Researcher: The target is Sigma-70, region 4, from Methanotrichaceae: MLPPFIYRGDSFQGITSEPESALKDAILLRLRLISGFNAEEKFPRIDARVSIGVGEIDRLPDEGYRLGDVGEMNGEAFEYSGLQLDRIKNERRNLAVKTPWEETNQELEIHCKMIDRLIDRWTKKKCEAVMYRLEGRTLKEIGEMLNIDGSAVHYRLAQTDYEIVELIIQRYSDVIRNKAEMCGSDEDPGFR

The starting nanobody is: EVQLVESGGGLVQPGGSLTLSCAASGFRFLISAMAWYRQAPGKKRELVAGISEFDRTNYMDSVKGRFTISRDNAKNSVYLQMNSLRAEDTAVYYCATTDSISFKRDLALVDYDLWGQGTLVTVSS

Co-folded model of the target and the binder:
């Protein structure tokens, strides 16, 4: 069971046992919030600031995932996510990932900034369509859910460049998986 | 204070229909899975239908094709449309949610920790 997230104002911090999907999950959360109350542009746009820390957690195994314990836990993941959240708030950004691997962090900073720029350009209806698409729905299924035809879905998605987001998500997942495997061996992990 | 309030229960004849409503409050509705559970007298509470944060739905086998779960984010509400009701559907129906974001694909495995008071559905001739 994944531990609960504690909502702190307009920001989230939490732990997952599935770090490979954390970036995708953060993007989906933002798109849900932006589109969720009403996709009509006249209603307020609600977003979230998400900080992801990837690393080991210093905890007793029997106490790890109880509701309300997140603030007392120690480890790389908590330190990374907490410090990063304050930083990106000051930078007026909504997404960041910090890992133990500095080269990876440099790449992910560019990717997270690009994701923020893309999402900032999307209307709430585009955010809605991209959300369902990233969730794995076909264009036909999205059309049925939104009560529009498939050509309208195609047109709406074509204006988003969401394929760039898919590539970034895939790259993130591959990098995290590869780095986690390297840390589990005697090979030089390359934390530089 | 966040509360879940069910409504729409009542007495109905076999083959009839009811719509249950669950009103929720606040921001958490958008980012939480929602579910309907039911409990017949002397039986364990069981999942009837769930809907994820991303509108994926999950149903127990005995209600597939008869019941439909849906949500209306503008009204902070989740609904259970129950058609072709049978005597074995008689139970107290509960709306449930969680205060965490789980991203679980199996909505029966979500640890729901916020529950409504329940609404009674009686199916009898």
């Amino acid at each position: 069971m994944l531990p609960p997230f504690i909502y702190r104002g307009d920001s989230f911090q939490g732990i997952t046992s599935e770090p490979e999907s954390a970036l995708k999950d953060a993007i989906l959360l933002r798109l849900r919030l932006i589109s969720g109350f009403n996709a009509e542009e006249k209603f307020p746009r609600i977003d979230a600031r998400v900080s992801i820390g990837v690393g080991e957690i210093d905890r007793l195994p029997d106490e790890g995932y109880r509701l309300g314990d997140v603030g007392e836990m120690n480890g790389e993941a908590f330190e990374y996510s907490g410090l990063q959240l304050d930083r990106i708030k000051n930078e007026r950004r909504n997404l960041a990932v910090k890992t133990p691997w500095e080269e990876t962090n440099q790449e992910l900073e560019i990717h997270c900034k690009m994701i923020d720029r893309l999402i900032d350009r999307w209307t709430k209806k585009k955010c809605e369509a991209v959300m369902y698409r990233l969730e794995g729905r076909t264009l036909k299924e999205i059309g049925e859910m939104l009560n529009i035809d498939g050509s309208a879905v195609h047109y709406r998605l074509a204006q988003t460049d969401y394929e760039i987001v898919e590539l970034i998500i895939q790259r993130y997942s591959d990098v995290i998986r590869n780095k986690a495997e390297m840390c589990g061996s005697d090979e030089d992990p390359g934390f530089r | 204070e966040v509360q879940l309030v069910e409504s729409g229960g009542g007495l109905v004849q076999p083959g009839g229909s009811l719509t249950l409503s669950c009103a929720a409050s606040g921001f958490r509705f958008l980012i939480s899975a929602m579910a309907w559970y039911r409990q017949a007298p002397g039986k364990k509470r069981e999942l009837v239908a769930g809907i994820s944060e991303f509108d994926r739905t999950n149903y127990m086998d005995s209600v597939k094709g008869r019941f439909t779960i849906s949500r209306d984010n503008a009204k902070n509400s989740v609904y259970l449309q129950m058609n072709s009701l049978r005597a074995e559907d008689t139970a107290v129906y509960y709306c449930a949610t969680t205060d965490s974001i789980s991203f679980k694909r199996d909505l029966a495995l979500v640890d729901y920790d916020l529950w409504g008071q329940g609404t009674l559905v009686t199916v009898s001739s």

Modeller: All structures here are computed, and the effects on binding are predicted from them rather than measured.

Researcher: Numbering sequentially along each chain, what do the binder changes I31K in CDR1 and D99L in CDR3 do?

Modeller: They are expected to reduce affinity greatly. Binder Ile31 rests against target Phe12, Leu29 and Leu33, while binder Asp99 has no stable partner. The variant cannot be placed reliably. Lysine's charge probably suits that hydrophobic patch poorly, though either change could be responsible.

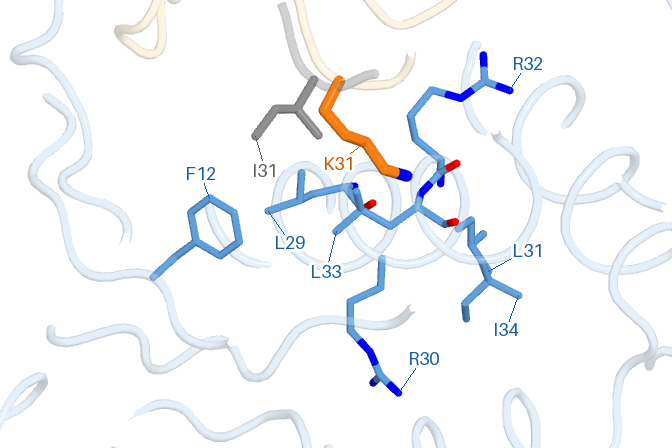
I31K laid onto the earlier pose near target Phe12, Leu29 and Leu33, with the old side chain gray, the new one orange and the target blue. Here and below, any dashes link polar atoms that lie close in one sampled model; only those that persist from model to model count as bonds in the text.

Researcher: What about D99L with D113L, both in CDR3?

Modeller: This pair is also expected to reduce affinity sharply, so the start remains the running best. Neither aspartate consistently touches the target, and the variant has no dependable pose, so contacts don't explain the loss.

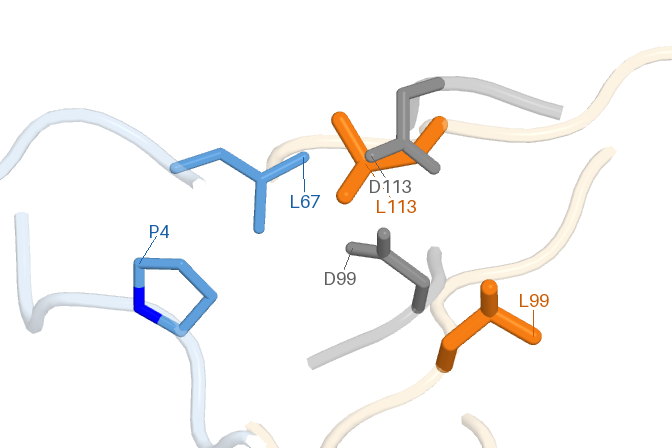
D99L and D113L overlaid on the earlier pose, with target Pro4 and Leu67.

Researcher: And F27M in CDR1 with F54K in CDR2?

Modeller: Affinity is expected to be much reduced. Binder Phe27 only grazes target Leu33 and Ile46, but binder Phe54 lies against target Leu28, Met131 and Glu135, its backbone hydrogen-bonding to Arg137. No convincing complex emerges. Losing that ring's packing is a plausible cause, although the changes aren't separated.

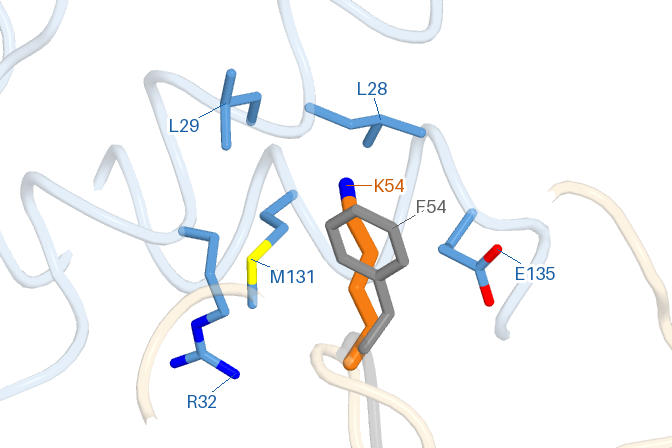
F54K overlaid on the earlier pose, with target Leu28, Met131 and Glu135.

Researcher: How do D99T and D111P in CDR3 fare?

Modeller: Together they are expected to enhance affinity, and both enter the running best. Neither aspartate has a lasting contact. The new threonine brushes target Arg66, while the proline finds no regular partner. The pose shifts, and binder Phe54 gains packing against target Arg32. Proline may restrict the loop's shape helpfully, but the credit belongs to the pair.

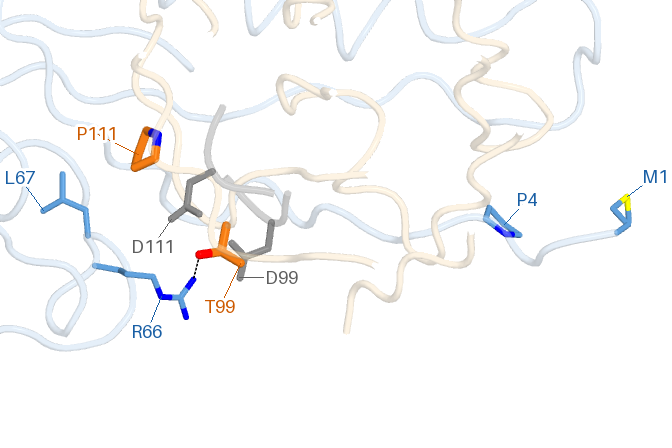
D99T and D111P, with target Met1, Pro4, Arg66 and Leu67.

Researcher: What does F54W do in CDR2?

Modeller: It is expected to reduce affinity. Tryptophan still meets target Leu28, Met131 and Glu135, and adds a hydrogen bond to the Leu28 backbone. However, it gives up the packing on target Arg32 and the backbone bond to Arg137, suggesting that the larger ring fits less well.

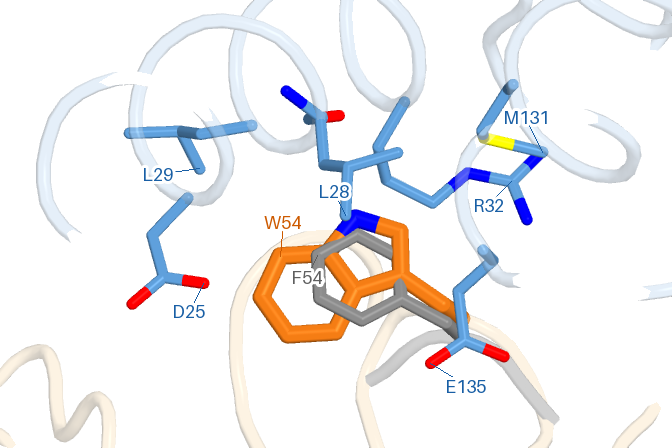
F54W among target Leu28, Arg32, Met131 and Glu135.

Researcher: Suppose F54Y is combined with I101R in CDR3?

Modeller: That step is expected to reduce affinity severely, and it yields no trustworthy pose. Tyrosine adds a hydroxyl to a well-packed ring, while arginine brings charge where binder Ile101 lightly touches target Phe12 and Leu29. Either polar group might be costly to bury.

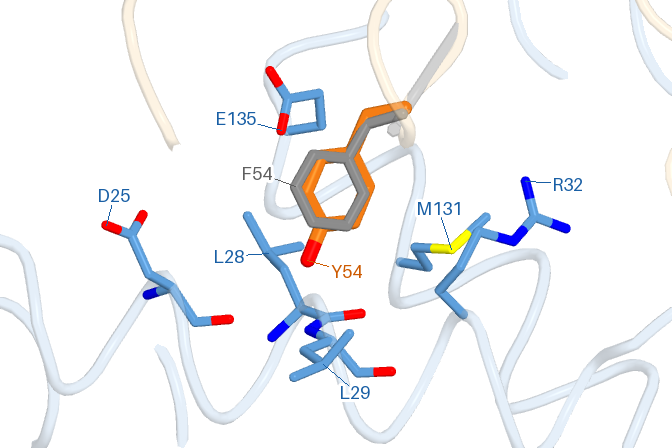
F54Y overlaid on the earlier pose, with target Leu28, Arg32 and Met131.

Researcher: And I101E alone?

Modeller: It is expected to reduce affinity greatly. The isoleucine's contact with target Phe12 and Leu29 is light, yet with glutamate the binder cannot be placed with confidence. Alongside the step containing arginine, this suggests that the nonpolar patch tolerates charge poorly.

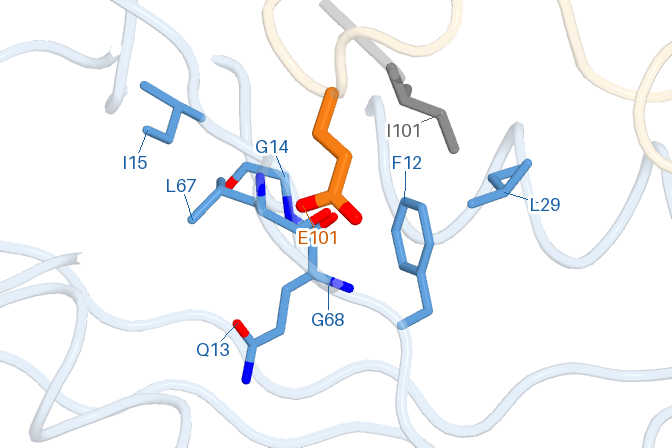
I101E overlaid on the earlier pose, with target Phe12, Ile15 and Leu29.

Researcher: What happens with F103Y in CDR3?

Modeller: Strongly reduced affinity is expected. Binder Phe103 sits against target Asp25 and Leu29, whereas the tyrosine variant has no reliable pose. The extra hydroxyl may crowd the site or shed water without compensation, but that is an inference.

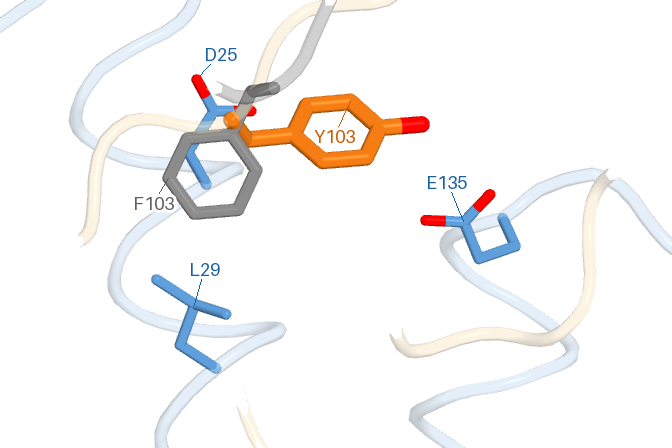
F103Y, with target Asp25, Leu29 and Glu135.

Researcher: How about F27V in CDR1 with F54H in CDR2?

Modeller: They are expected to reduce affinity markedly. In the running best, binder Phe27 leans on target Phe5, and binder Phe54 occupies its site by target Leu28 and Met131. The variant's placement is uncertain. Valine is smaller and histidine more polar than phenylalanine, so both contacts could suffer.

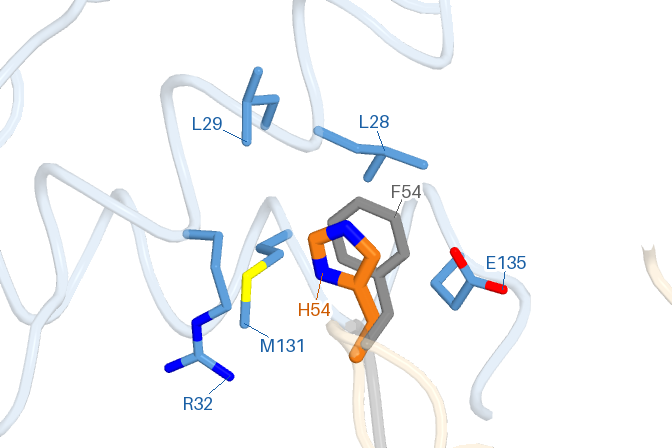
F54H overlaid on the earlier pose, with target Leu28, Arg32 and Met131.

Researcher: What comes of L30I in CDR1?

Modeller: It is expected to leave affinity about the same, and it isn't kept. Leucine touches target Phe37, while isoleucine touches Gly36 in a shifted pose, where binder Ile101 settles against target Leu29. The similar side chains seem to trade comparable contacts.

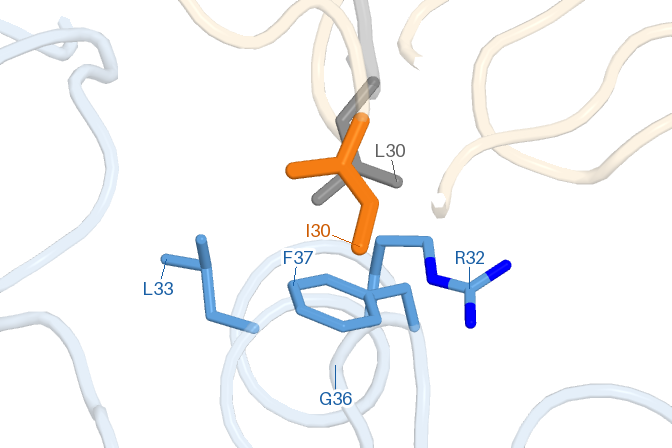
L30I beside target Arg32, Leu33, Gly36 and Phe37.

Researcher: And S100R with R105K in CDR3?

Modeller: This step is expected to enhance affinity, and both changes carry forward. Binder Ser100 has no stable contact, but arginine reaches along target Asp62, Glu63, Gly64, Tyr65 and Arg66, forming a salt bridge with Asp62. Binder position 105 has no consistent partner before or after. A long, positive side chain plausibly suits that acidic spot, though S100R is not assessed alone.

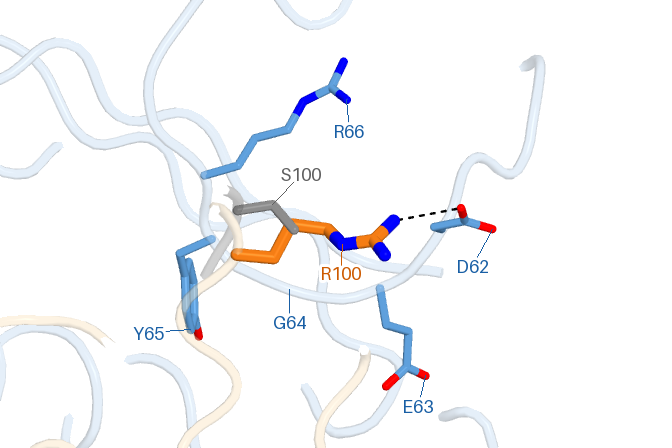
S100R beside the target stretch from Asp62 to Arg66.

Researcher: What about F54I and D55Y, neighbours in CDR2?

Modeller: They are expected to reduce affinity drastically. Binder Asp55 forms a salt bridge with target Arg32, a hydrogen bond to Tyr132 and a backbone bond to Arg137. Tyrosine removes its charge, while isoleucine replaces the flat ring next door. Without a credible pose, the loss can't be apportioned.

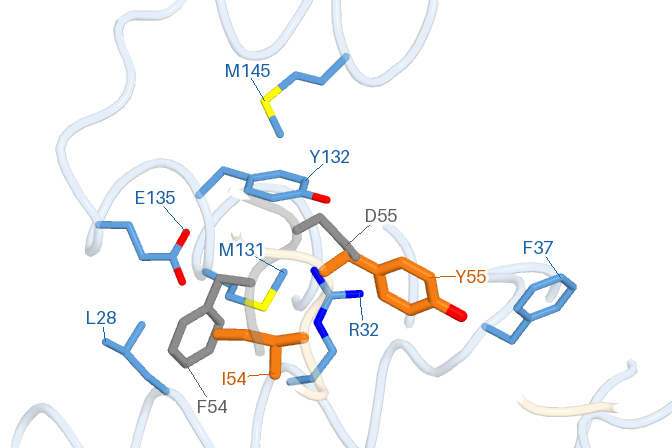
F54I and D55Y, with target Leu28, Arg32, Met131 and Tyr132.

Researcher: How does R56Y in CDR2 fare with K104A in CDR3?

Modeller: Affinity is expected to be greatly reduced. Binder Arg56 pairs with target Glu135, despite lying near the positive Arg137, and binder Lys104 pairs with target Glu63. The variant has no clear binding position, perhaps because both salt bridges are removed at once.

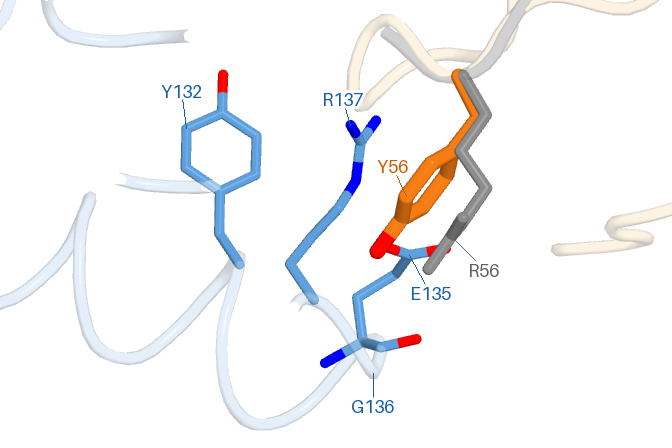
R56Y overlaid on the earlier pose, with target Glu135 and Arg137.

Researcher: What does R28I in CDR1 do?

Modeller: It is expected to enhance affinity greatly, and it joins the running best. Neither side chain holds a steady contact with the target. The pose moves: binder Leu30 gains packing on target Leu33, binder Asp55 loses its salt bridge to target Arg32, and binder Arg100 leaves target Gly64. The benefit may come indirectly from how CDR1 sits, but these contacts don't explain its size.

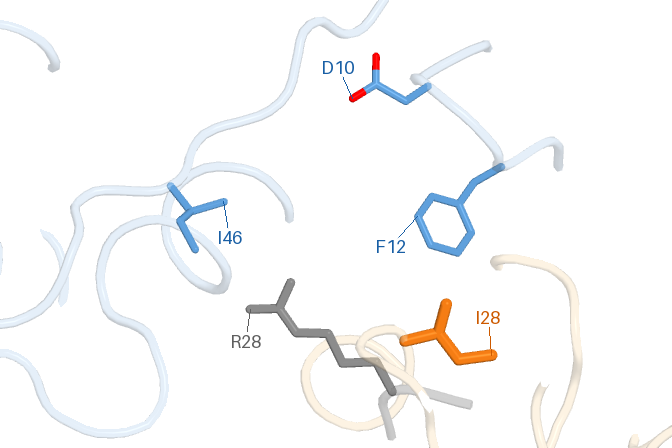
R28I, with target Asp10, Phe12 and Ile46.

Researcher: And F103E in CDR3?

Modeller: That change is expected to reduce affinity sharply. Phenylalanine rests on target Asp25, whereas glutamate hydrogen-bonds to target Thr16, Ser17 and the Glu18 backbone, close to Glu18's negative charge. Binder Thr99 gains a backbone bond with target Leu67, but binder Leu30 loses target Arg32, and framework Asn73 and Ala74 lose target Phe37. Repulsion and lost packing probably outweigh the new bonds.

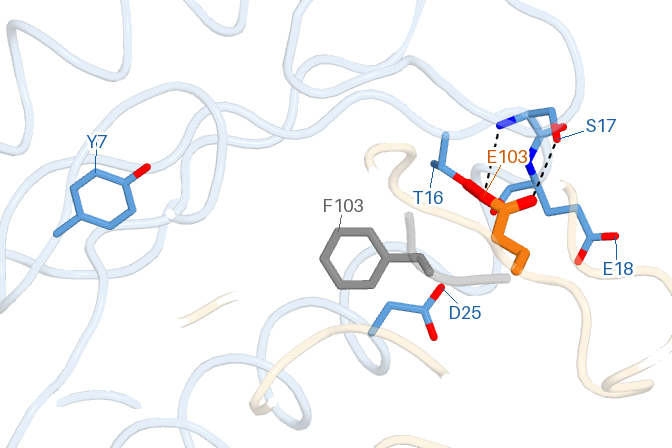
F103E, with target Thr16, Ser17, Glu18 and Asp25.

Researcher: What happens with L30F in CDR1?

Modeller: It is expected to reduce affinity, so leucine stays. Both side chains meet target Arg32, Leu33 and Gly36, but with phenylalanine, binder Ile31 loses its contact with target Leu29. The bulkier ring may disturb its neighbour.

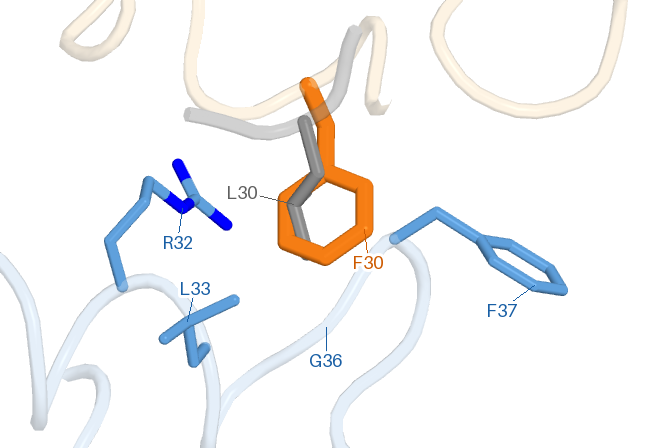
L30F beside target Arg32, Leu33, Gly36 and Phe37.

Researcher: Which design comes out best overall?

Modeller: The one carrying R28I, D99T, S100R, R105K and D111P. Its interface is modelled with confidence, and its predicted affinity is far better than the start's. Its sequence is: EVQLVESGGGLVQPGGSLTLSCAASGFIFLISAMAWYRQAPGKKRELVAGISEFDRTNYMDSVKGRFTISRDNAKNSVYLQMNSLRAEDTAVYYCATTTRISFKKDLALVPYDLWGQGTLVTVSS

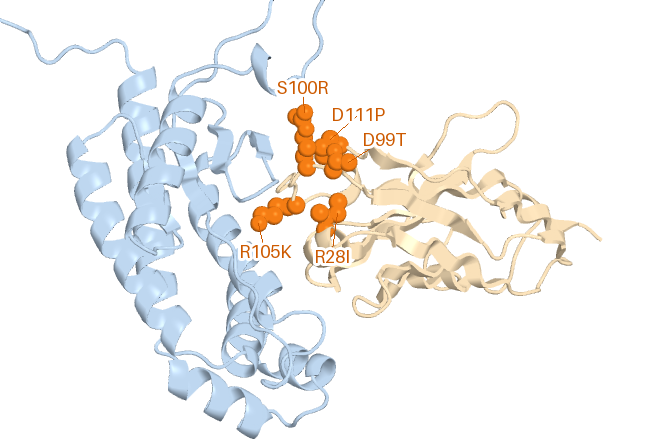
The final complex, with the target pale blue, the binder pale orange and side chains that differ from the start as orange spheres.

Researcher: What does this target want from a binder?

Modeller: The predictions favor hydrophobic side chains of fitting size against its helices. Binder Leu30 covers target Arg32, Leu33 and Gly36, while binder Ile31 and Ile101 share target Phe12 and Leu29. Phenylalanine is preferred at binder position 54, against target Leu28, Arg32, Met131 and Glu135, and at 103, against target Asp25. Framework Asn73 and Ala74 add packing on target Phe37.

Around this core, binder Glu53's backbone bonds to target Arg32, binder Asp55 hydrogen-bonds to target Tyr132, and binder Arg56 pairs with target Glu135. The predictions also favor binder Ile28, Thr99 with Pro111, and Arg100 with Lys105, although none is among the final model's main contacts.

They disfavor glutamate at binder position 101 or 103, tyrosine at 103, tryptophan at 54 and phenylalanine at 30. Lysine at 31 or 54, leucine at 99, and removing the charges at 55, 56 or 104 also look risky, though that evidence comes only from paired changes.